# Designing a minibinder for an EthD domain-containing protein

The target is an EthD domain-containing protein from Chloroflexota.

Target sequence: MIRVIVAYPHESGKKFDWDYYLNTHGPLVNQHLGNRGLVKIEVDKGISAADPSQAAPFVAIAYLTFNTVEEVHKGFKAAGREIMGDIPNFTDIKPTISISEIV

Starting binder sequence: SQEELARKAFKILGYSEEQFERLIGKAYVLYYFNIDPEKNLEALKEFLFSDEEDEDLSEEEIEELLEILRKAFNKFMELMKEEEEKKKKKKQ

Predicted complex (target, then binder):
Amino acid sequence: MIRVIVAYPHESGKKFDWDYYLNTHGPLVNQHLGNRGLVKIEVDKGISAADPSQAAPFVAIAYLTFNTVEEVHKGFKAAGREIMGDIPNFTDIKPTISISEIV
Amino acid sequence: SQEELARKAFKILGYSEEQFERLIGKAYVLYYFNIDPEKNLEALKEFLFSDEEDEDLSEEEIEELLEILRKAFNKFMELMKEEEEKKKKKKQ
Repeated sequence: MIRVIVAYPHESGKKFDWDYYLNTHGPLVNQHLGNRGLVKIEVDKGISAADPSQAAPFVAIAYLTFNTVEEVHKGFKAAGREIMGDIPNFTDIKPTISISEIV
Repeated sequence: SQEELARKAFKILGYSEEQFERLIGKAYVLYYFNIDPEKNLEALKEFLFSDEEDEDLSEEEIEELLEILRKAFNKFMELMKEEEEKKKKKKQ
């Protein structure tokens, strides 16, 4: 099993529209990847750093589970314009993306 | 505005709307995956041009499209940097 992390770093002065993200962008991702190997999506909303007085290092983290790395690559290449091109509609934060094997 | 900057990059370099439509998805992959098109180009060629729509391309056609993508992406990054500098000089 493969996990893709899409993490939006906390950046002062940058916006993150949670209503759009959950109600528009999330469904868009399912629409384009749901039949291309996407098993599930999980999303975390940042509360704080480990020090509770400090901002969370990430405003949001999405966890996309796929069966294989090839499906990740094909999915993001096939839907790159539609999915990644939608990012500016909810944030001006550039996400950090990583692809990992679940062990 | 991000896609409009990408379209502007293609236009400035004299590339067609058809070339933009063909390559914009690959440009998004370069941008969000933090891929440097000047590094490991041969490996990236196989990664970027392995889609179903690319099956009929010759080696020469792939090399041509990759050169267009490289140039347009570099210009796009210039335009994005300029927009970020404008935002920093403005208030919000």

All structures and binding effects described here are predicted by computation, not measured.

## Step 1: p.Gln2Tyr/p.Tyr31Trp/p.Leu48Asp

This variant is expected to bind the target far less avidly than the starting design, which remains the running best. Binder Tyr2 still rests on target Pro88, Trp31 still holds target Lys94, and Asp48, like leucine, only grazes target Lys77. However, the binder's helix 2 loses some packing against target Lys77, Gly80 and Lys94. No single replacement can be blamed.

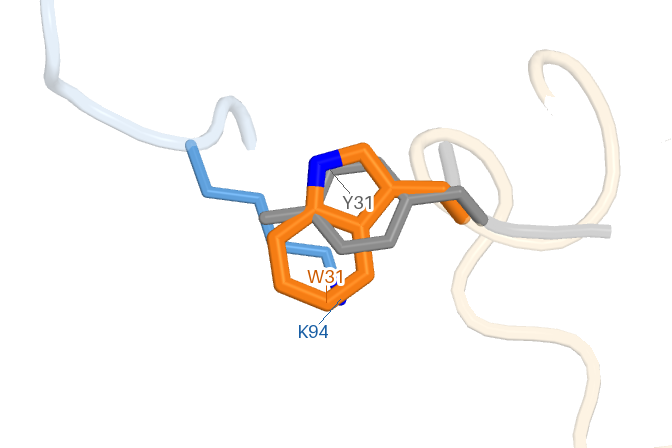
Close-up of p.Tyr31Trp, with the old side chain gray, the new one orange and target Lys94 blue. The close-ups each come from a single predicted structure, whose polar contacts are dashed; only those that persist from model to model count as bonds in the text.

## Step 2: p.Gln2Ile/p.Asn34Asp

Applied to this binder, the pair is predicted to be neutral for binding, and is not kept. Binder Ile2 lies against target Pro88 as glutamine does. Binder loop residue 34 trades a hydrogen bond to target Lys94 for a salt bridge, while binder Tyr28 leaves target Gly80.

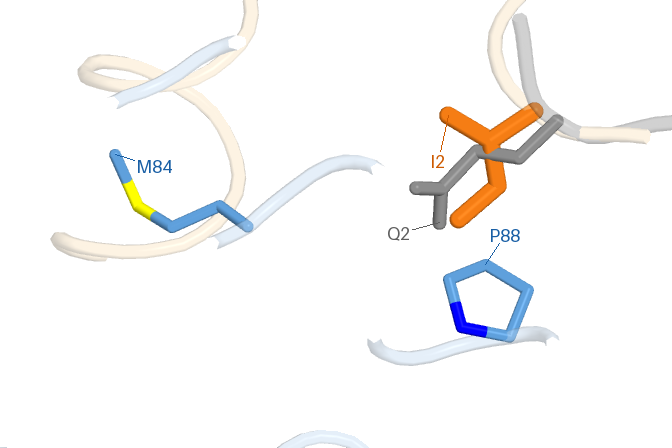
The p.Gln2Ile site with target Met84 and Pro88.

## Step 3: p.Gly25Ser

After p.Gly25Ser, the predicted affinity is higher, and the variant becomes the running best. Glycine in the binder's helix 2 scarcely reaches target Arg81, whereas serine hydrogen-bonds to its backbone. That bond, perhaps with a steadier helix, plausibly explains the gain. Binder Glu3 also settles against Arg81, though Phe47 loses its packing and Ser50 its hydrogen bond with target Lys77.

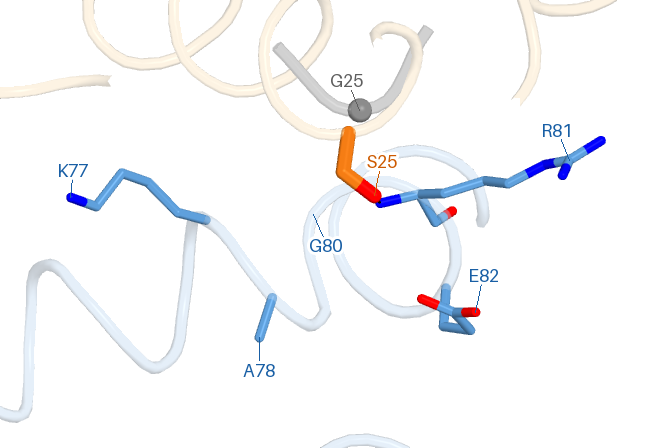
The p.Gly25Ser site with target Gly80, Arg81 and their neighbors.

## Step 4: p.Phe33Tyr/p.Leu48Phe/p.Ala72Ser

With these replacements, the binder is expected to grip the target better, and all are carried forward. In helix 2, Tyr33 keeps phenylalanine's contact with target Met84 but gives up target Phe76 and Ile97 to touch and hydrogen-bond with His73. In helix 3, the larger Phe48 rests against target Lys77, as Phe47 does again. Binder Ser25 gains target Gly80, and Ser72 lies outside the interface. Credit cannot be divided among the replacements.

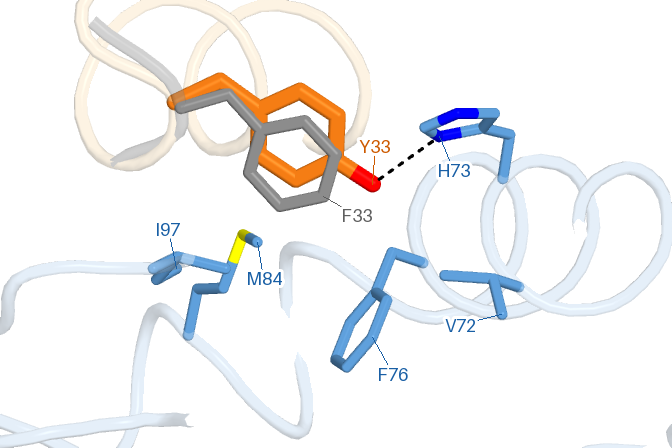
The p.Phe33Tyr site with target His73, Phe76, Met84 and Ile97.

## Step 5: p.Ser25Asn/p.Tyr32Met

In summary, this pair is a predicted setback and is dropped. Binder Asn25 extends serine's hydrogen bonding to the backbone of target Ala78 and Gly80, but Met32 loses tyrosine's contact with target Ile87. Binder Tyr33 and Gln2 also leave target Met84 and Pro88, respectively. The extra polar bonds may not repay the lost packing.

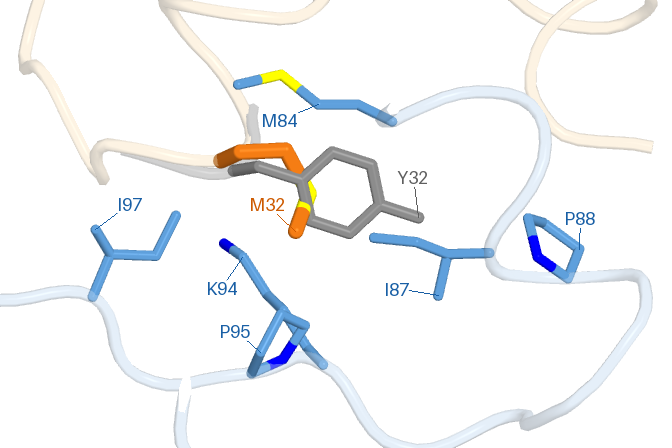
The p.Tyr32Met site with target Met84, Ile87, Lys94 and Pro95.

## Step 6: p.Ser50Lys/p.Asp51Glu

When this pair is introduced into the running best, predicted binding is essentially unchanged, and neither replacement is kept. In the binder's loop, Glu51 preserves aspartate's salt bridge to target Lys77 but no longer touches target Lys74, suggesting that either acid serves. Binder position 50 has no lasting contact before or after.

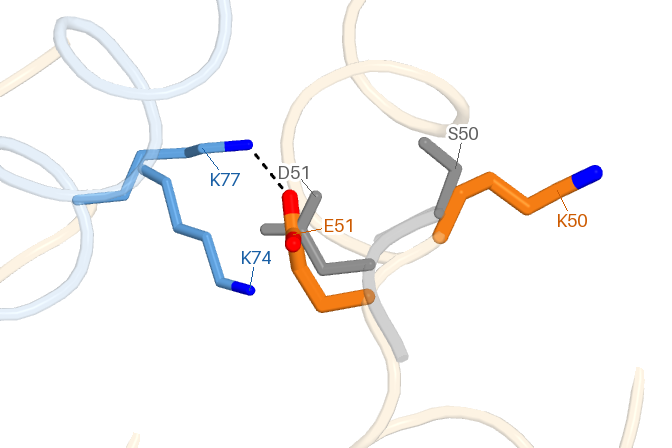
The p.Ser50Lys/p.Asp51Glu sites with target Lys74 and Lys77.

## Step 7: p.Leu66Phe/p.Asn74Lys

This variant is predicted to bind more avidly than the running best, and takes its place. Both positions lie in the binder's helix 4 and make no stable target contact in either form, so the contacts do not explain the gain.

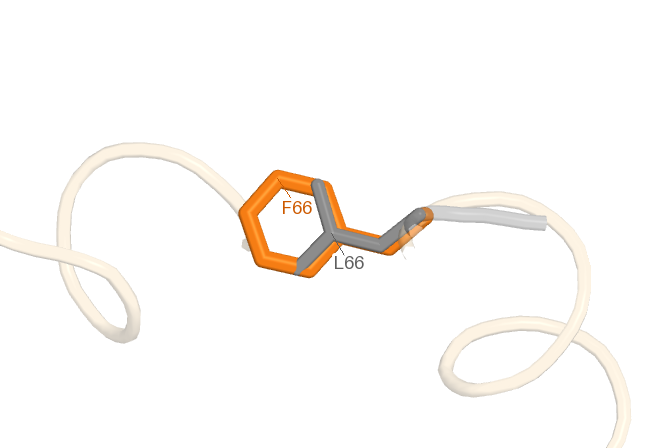
The p.Leu66Phe site, with no target residue near enough to draw.

## Step 8: p.Gln2Tyr/p.Ser25Trp

Applied to this binder, the pair is predicted to be highly detrimental and is discarded. Binder Tyr2 stays on target Pro88. Trp25 leans on target Lys77 and Arg81 but forfeits serine's hydrogen bond, and both it and binder Tyr28 lose target Gly80. A bulky ring may prevent a close approach to the target helix.

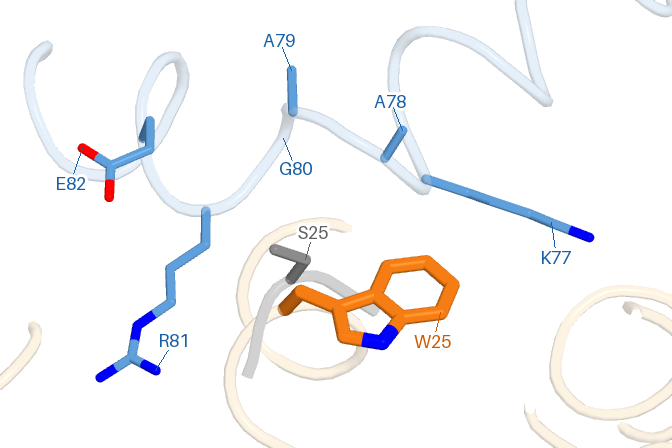
The p.Ser25Trp site with target Lys77 through Glu82.

## Step 9: p.Glu3Met/p.Phe47Tyr

After these replacements, the computed affinity is lower, and the running best stands. Met3 in helix 1 touches target Arg81 but cannot form glutamate's salt bridge. Binder Tyr47 adds a hydrogen bond to target His73, while binder Tyr33 loses its hold there. The missing charge, competition for the histidine, or both could be responsible.

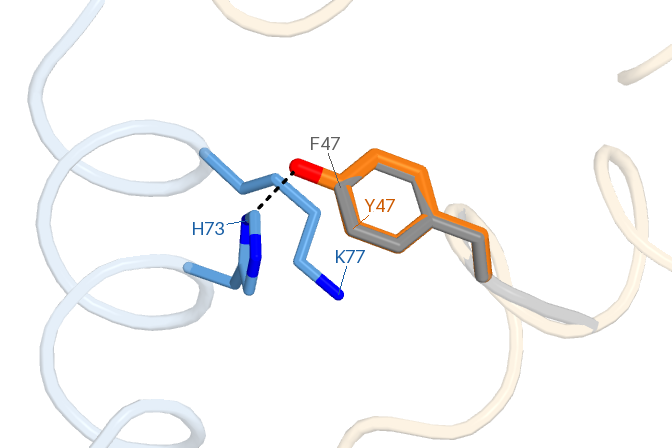
The p.Phe47Tyr site with target His73 and Lys77.

## Step 10: p.Glu3Gln/p.Tyr31Ser

With this pair, the binder is expected to grip the target much worse, so it is not adopted. The variant cannot be placed reliably on the target. Binder Gln3 lacks the charge that pairs with target Arg81, and Ser31 lacks the ring that lies against target Lys94; either loss could matter.

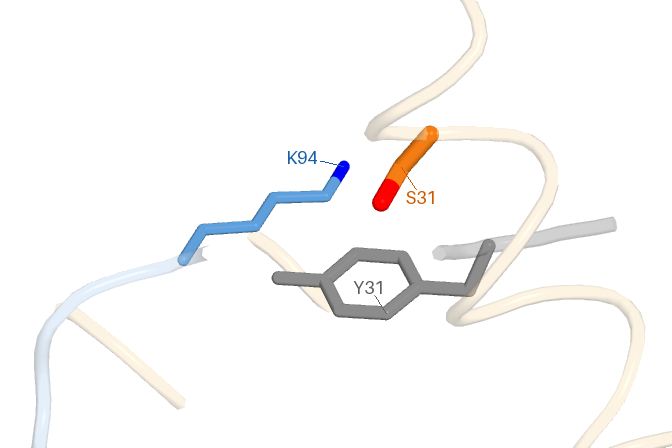
The p.Tyr31Ser site with target Lys94, the variant overlaid on the earlier design's pose.

## Step 11: p.Glu46Lys/p.Glu63Asp/p.Glu85Lys

The prediction for this set amounts to a neutral change, and it is not retained. These positions in the binder's helices 3 and 4 have no persistent target contact before or after, which may be why even charge reversals are tolerated.

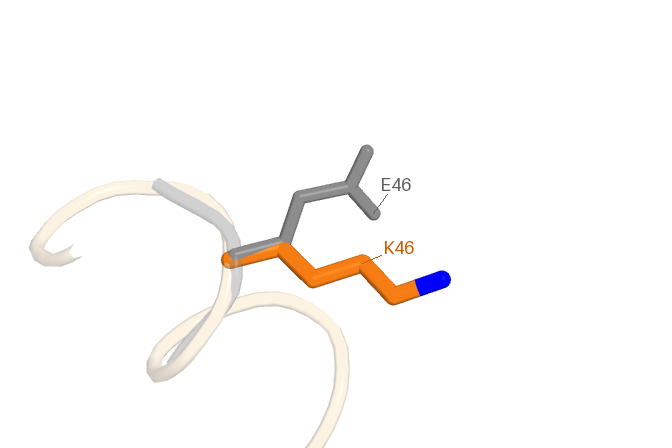
The p.Glu46Lys site, with no target residue near enough to draw.

## Step 12: p.Tyr31Phe

When p.Tyr31Phe is introduced into the running best, modelled binding is greatly weakened, so tyrosine stays. Only a hydroxyl is removed, yet this helix 2 residue loses both its packing and its backbone hydrogen bond with target Lys94. Binder Tyr32 and Tyr33 gain hydrogen bonds to target Lys94 and Pro95, while binder Gln2, Glu3 and Ser25 lose packing. The binder appears to shift, although the contacts do not reveal the hydroxyl's exact role.

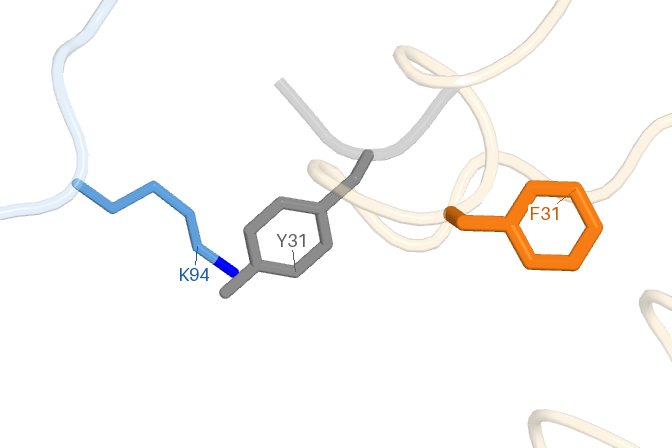
The p.Tyr31Phe site with target Lys94.

## Step 13: p.Ile24Phe/p.Tyr33Leu/p.Phe47Leu

This variant is expected to bind far less avidly than the running best and is set aside. No dependable model of the complex emerges. The leucines remove the binder rings that meet target His73, and Phe24 adds bulk where isoleucine meets target Arg81. Any of these could contribute.

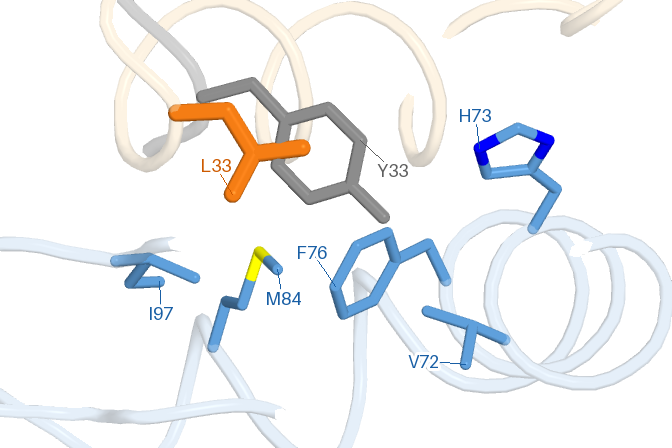
The p.Tyr33Leu site with target His73, Phe76, Met84 and Ile97.

## Step 14: p.Glu4Asp

Applied to this binder, p.Glu4Asp is predicted to be neutral and is not kept. It shortens a helix 1 side chain without changing its charge, and neither form consistently touches the target.

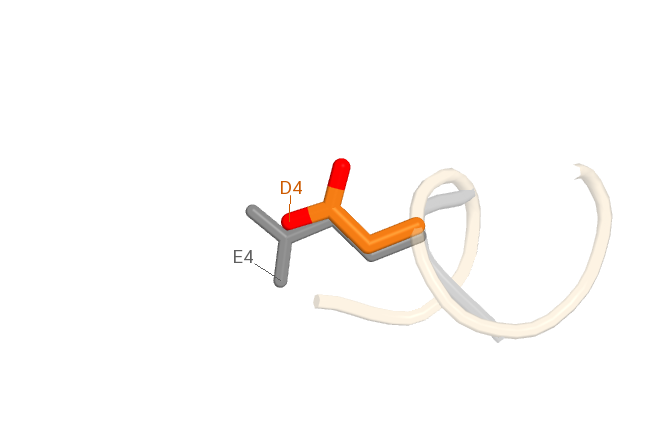
The p.Glu4Asp site, with no target residue near enough to draw.

## Step 15: p.Tyr33Phe/p.Glu52Pro

After these replacements, the predicted affinity is much lower, and the running best is unchanged. The bound arrangement is uncertain. Binder Phe33 lacks the hydroxyl for bonding to target His73. Binder Glu52 has no stable target contact, but proline there could distort the loop carrying Asp51.

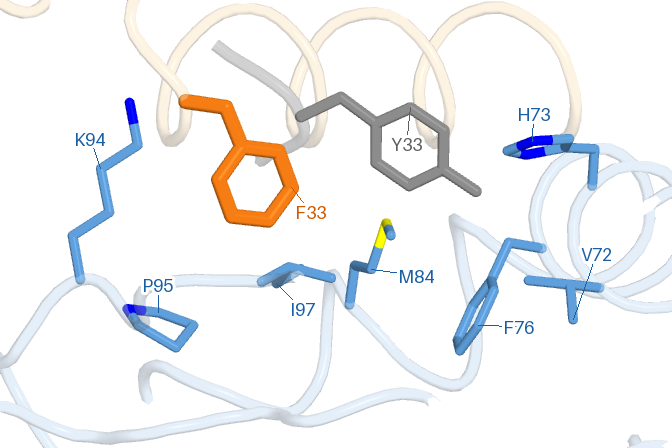
The p.Tyr33Phe site with target His73, Phe76 and Met84, the variant overlaid on the earlier design's pose.

## Step 16: p.Ser25Tyr/p.Asp51Glu

With this pair, the binder is expected to grip the target far worse, and both replacements are dropped. Binder Tyr25 abandons target Gly80 and the Arg81 backbone for target Phe76 and Lys77, which binder Val29 then loses. Binder Glu51 only brushes Lys77, without the salt bridge. Since p.Asp51Glu is tolerated in step 6, bulk at position 25 is the likelier cause.

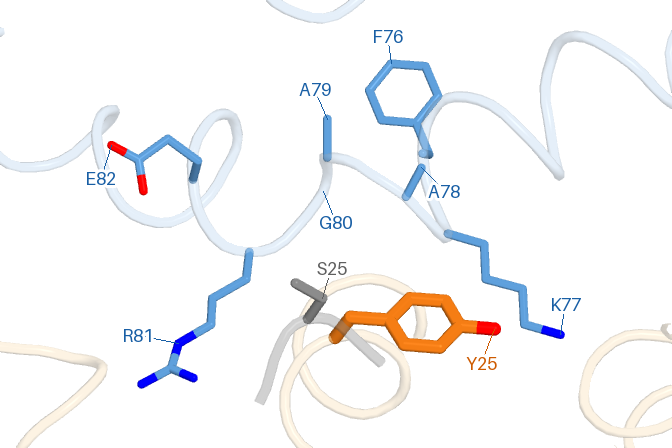
The p.Ser25Tyr site with target Phe76 through Glu82.

## Step 17: p.Glu3Ile/p.Tyr33Phe

In summary, this pair is a large predicted setback and is not kept. The variant has no trustworthy placement on the target. Binder Ile3 cannot form a salt bridge with target Arg81, and Phe33 cannot make tyrosine's hydrogen bond to target His73. Together with step 15, this suggests that the hydroxyl matters, though neither step isolates it.

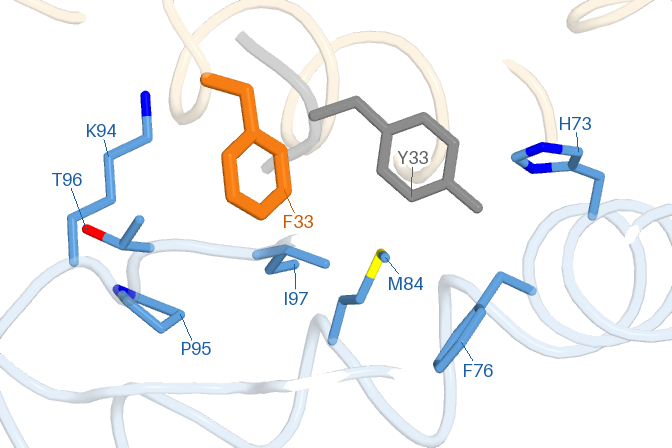
The p.Tyr33Phe site with target His73, Met84 and Ile97, the variant overlaid on the earlier design's pose.

## The resulting design

The best design overall comes from step 7 and carries p.Gly25Ser/p.Phe33Tyr/p.Leu48Phe/p.Leu66Phe/p.Ala72Ser/p.Asn74Lys. It is predicted to bind far better than the start, with a confidently modelled interface.

Final binder sequence: SQEELARKAFKILGYSEEQFERLISKAYVLYYYNIDPEKNLEALKEFFFSDEEDEDLSEEEIEELFEILRKSFKKFMELMKEEEEKKKKKKQ

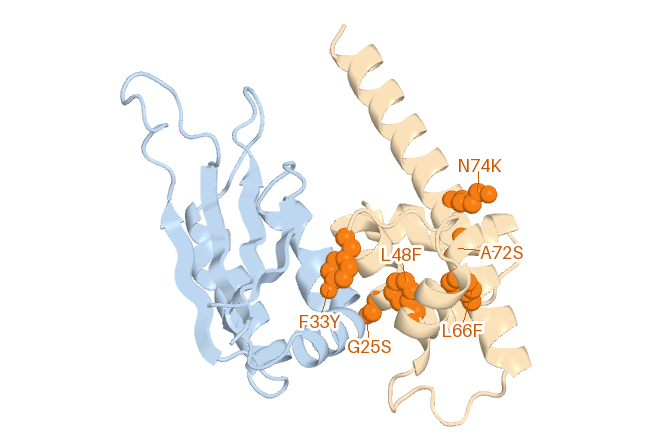
The whole final complex, with the target pale blue, the binder pale orange and side chains that differ from the start as orange spheres.

## What this target wants from a binder

The predictions favor an interface carried by the binder's helix 2. The clearest evidence, from single replacements, supports a small, polar serine at 25 against the backbone of target Arg81, and tyrosine at 31 against target Lys94. Combined replacements suggest tyrosine at 33 for target His73. Binder Tyr28, Val29 and Tyr32 supply packing around target Met84.

On the flanks, the favored design pairs binder Glu3 and Glu21 with target Arg81, and meets target Lys77 with binder Phe47, Phe48 and an acid at 51. Binder Phe66 and Lys74 are favored together, for reasons the contacts leave open.

The predictions disfavor phenylalanine at binder position 31. With less certainty, because other replacements accompany them, they also argue against tryptophan or serine at 31, larger side chains at 25, methionine at 32, and giving up Glu3, Tyr33 or Phe47.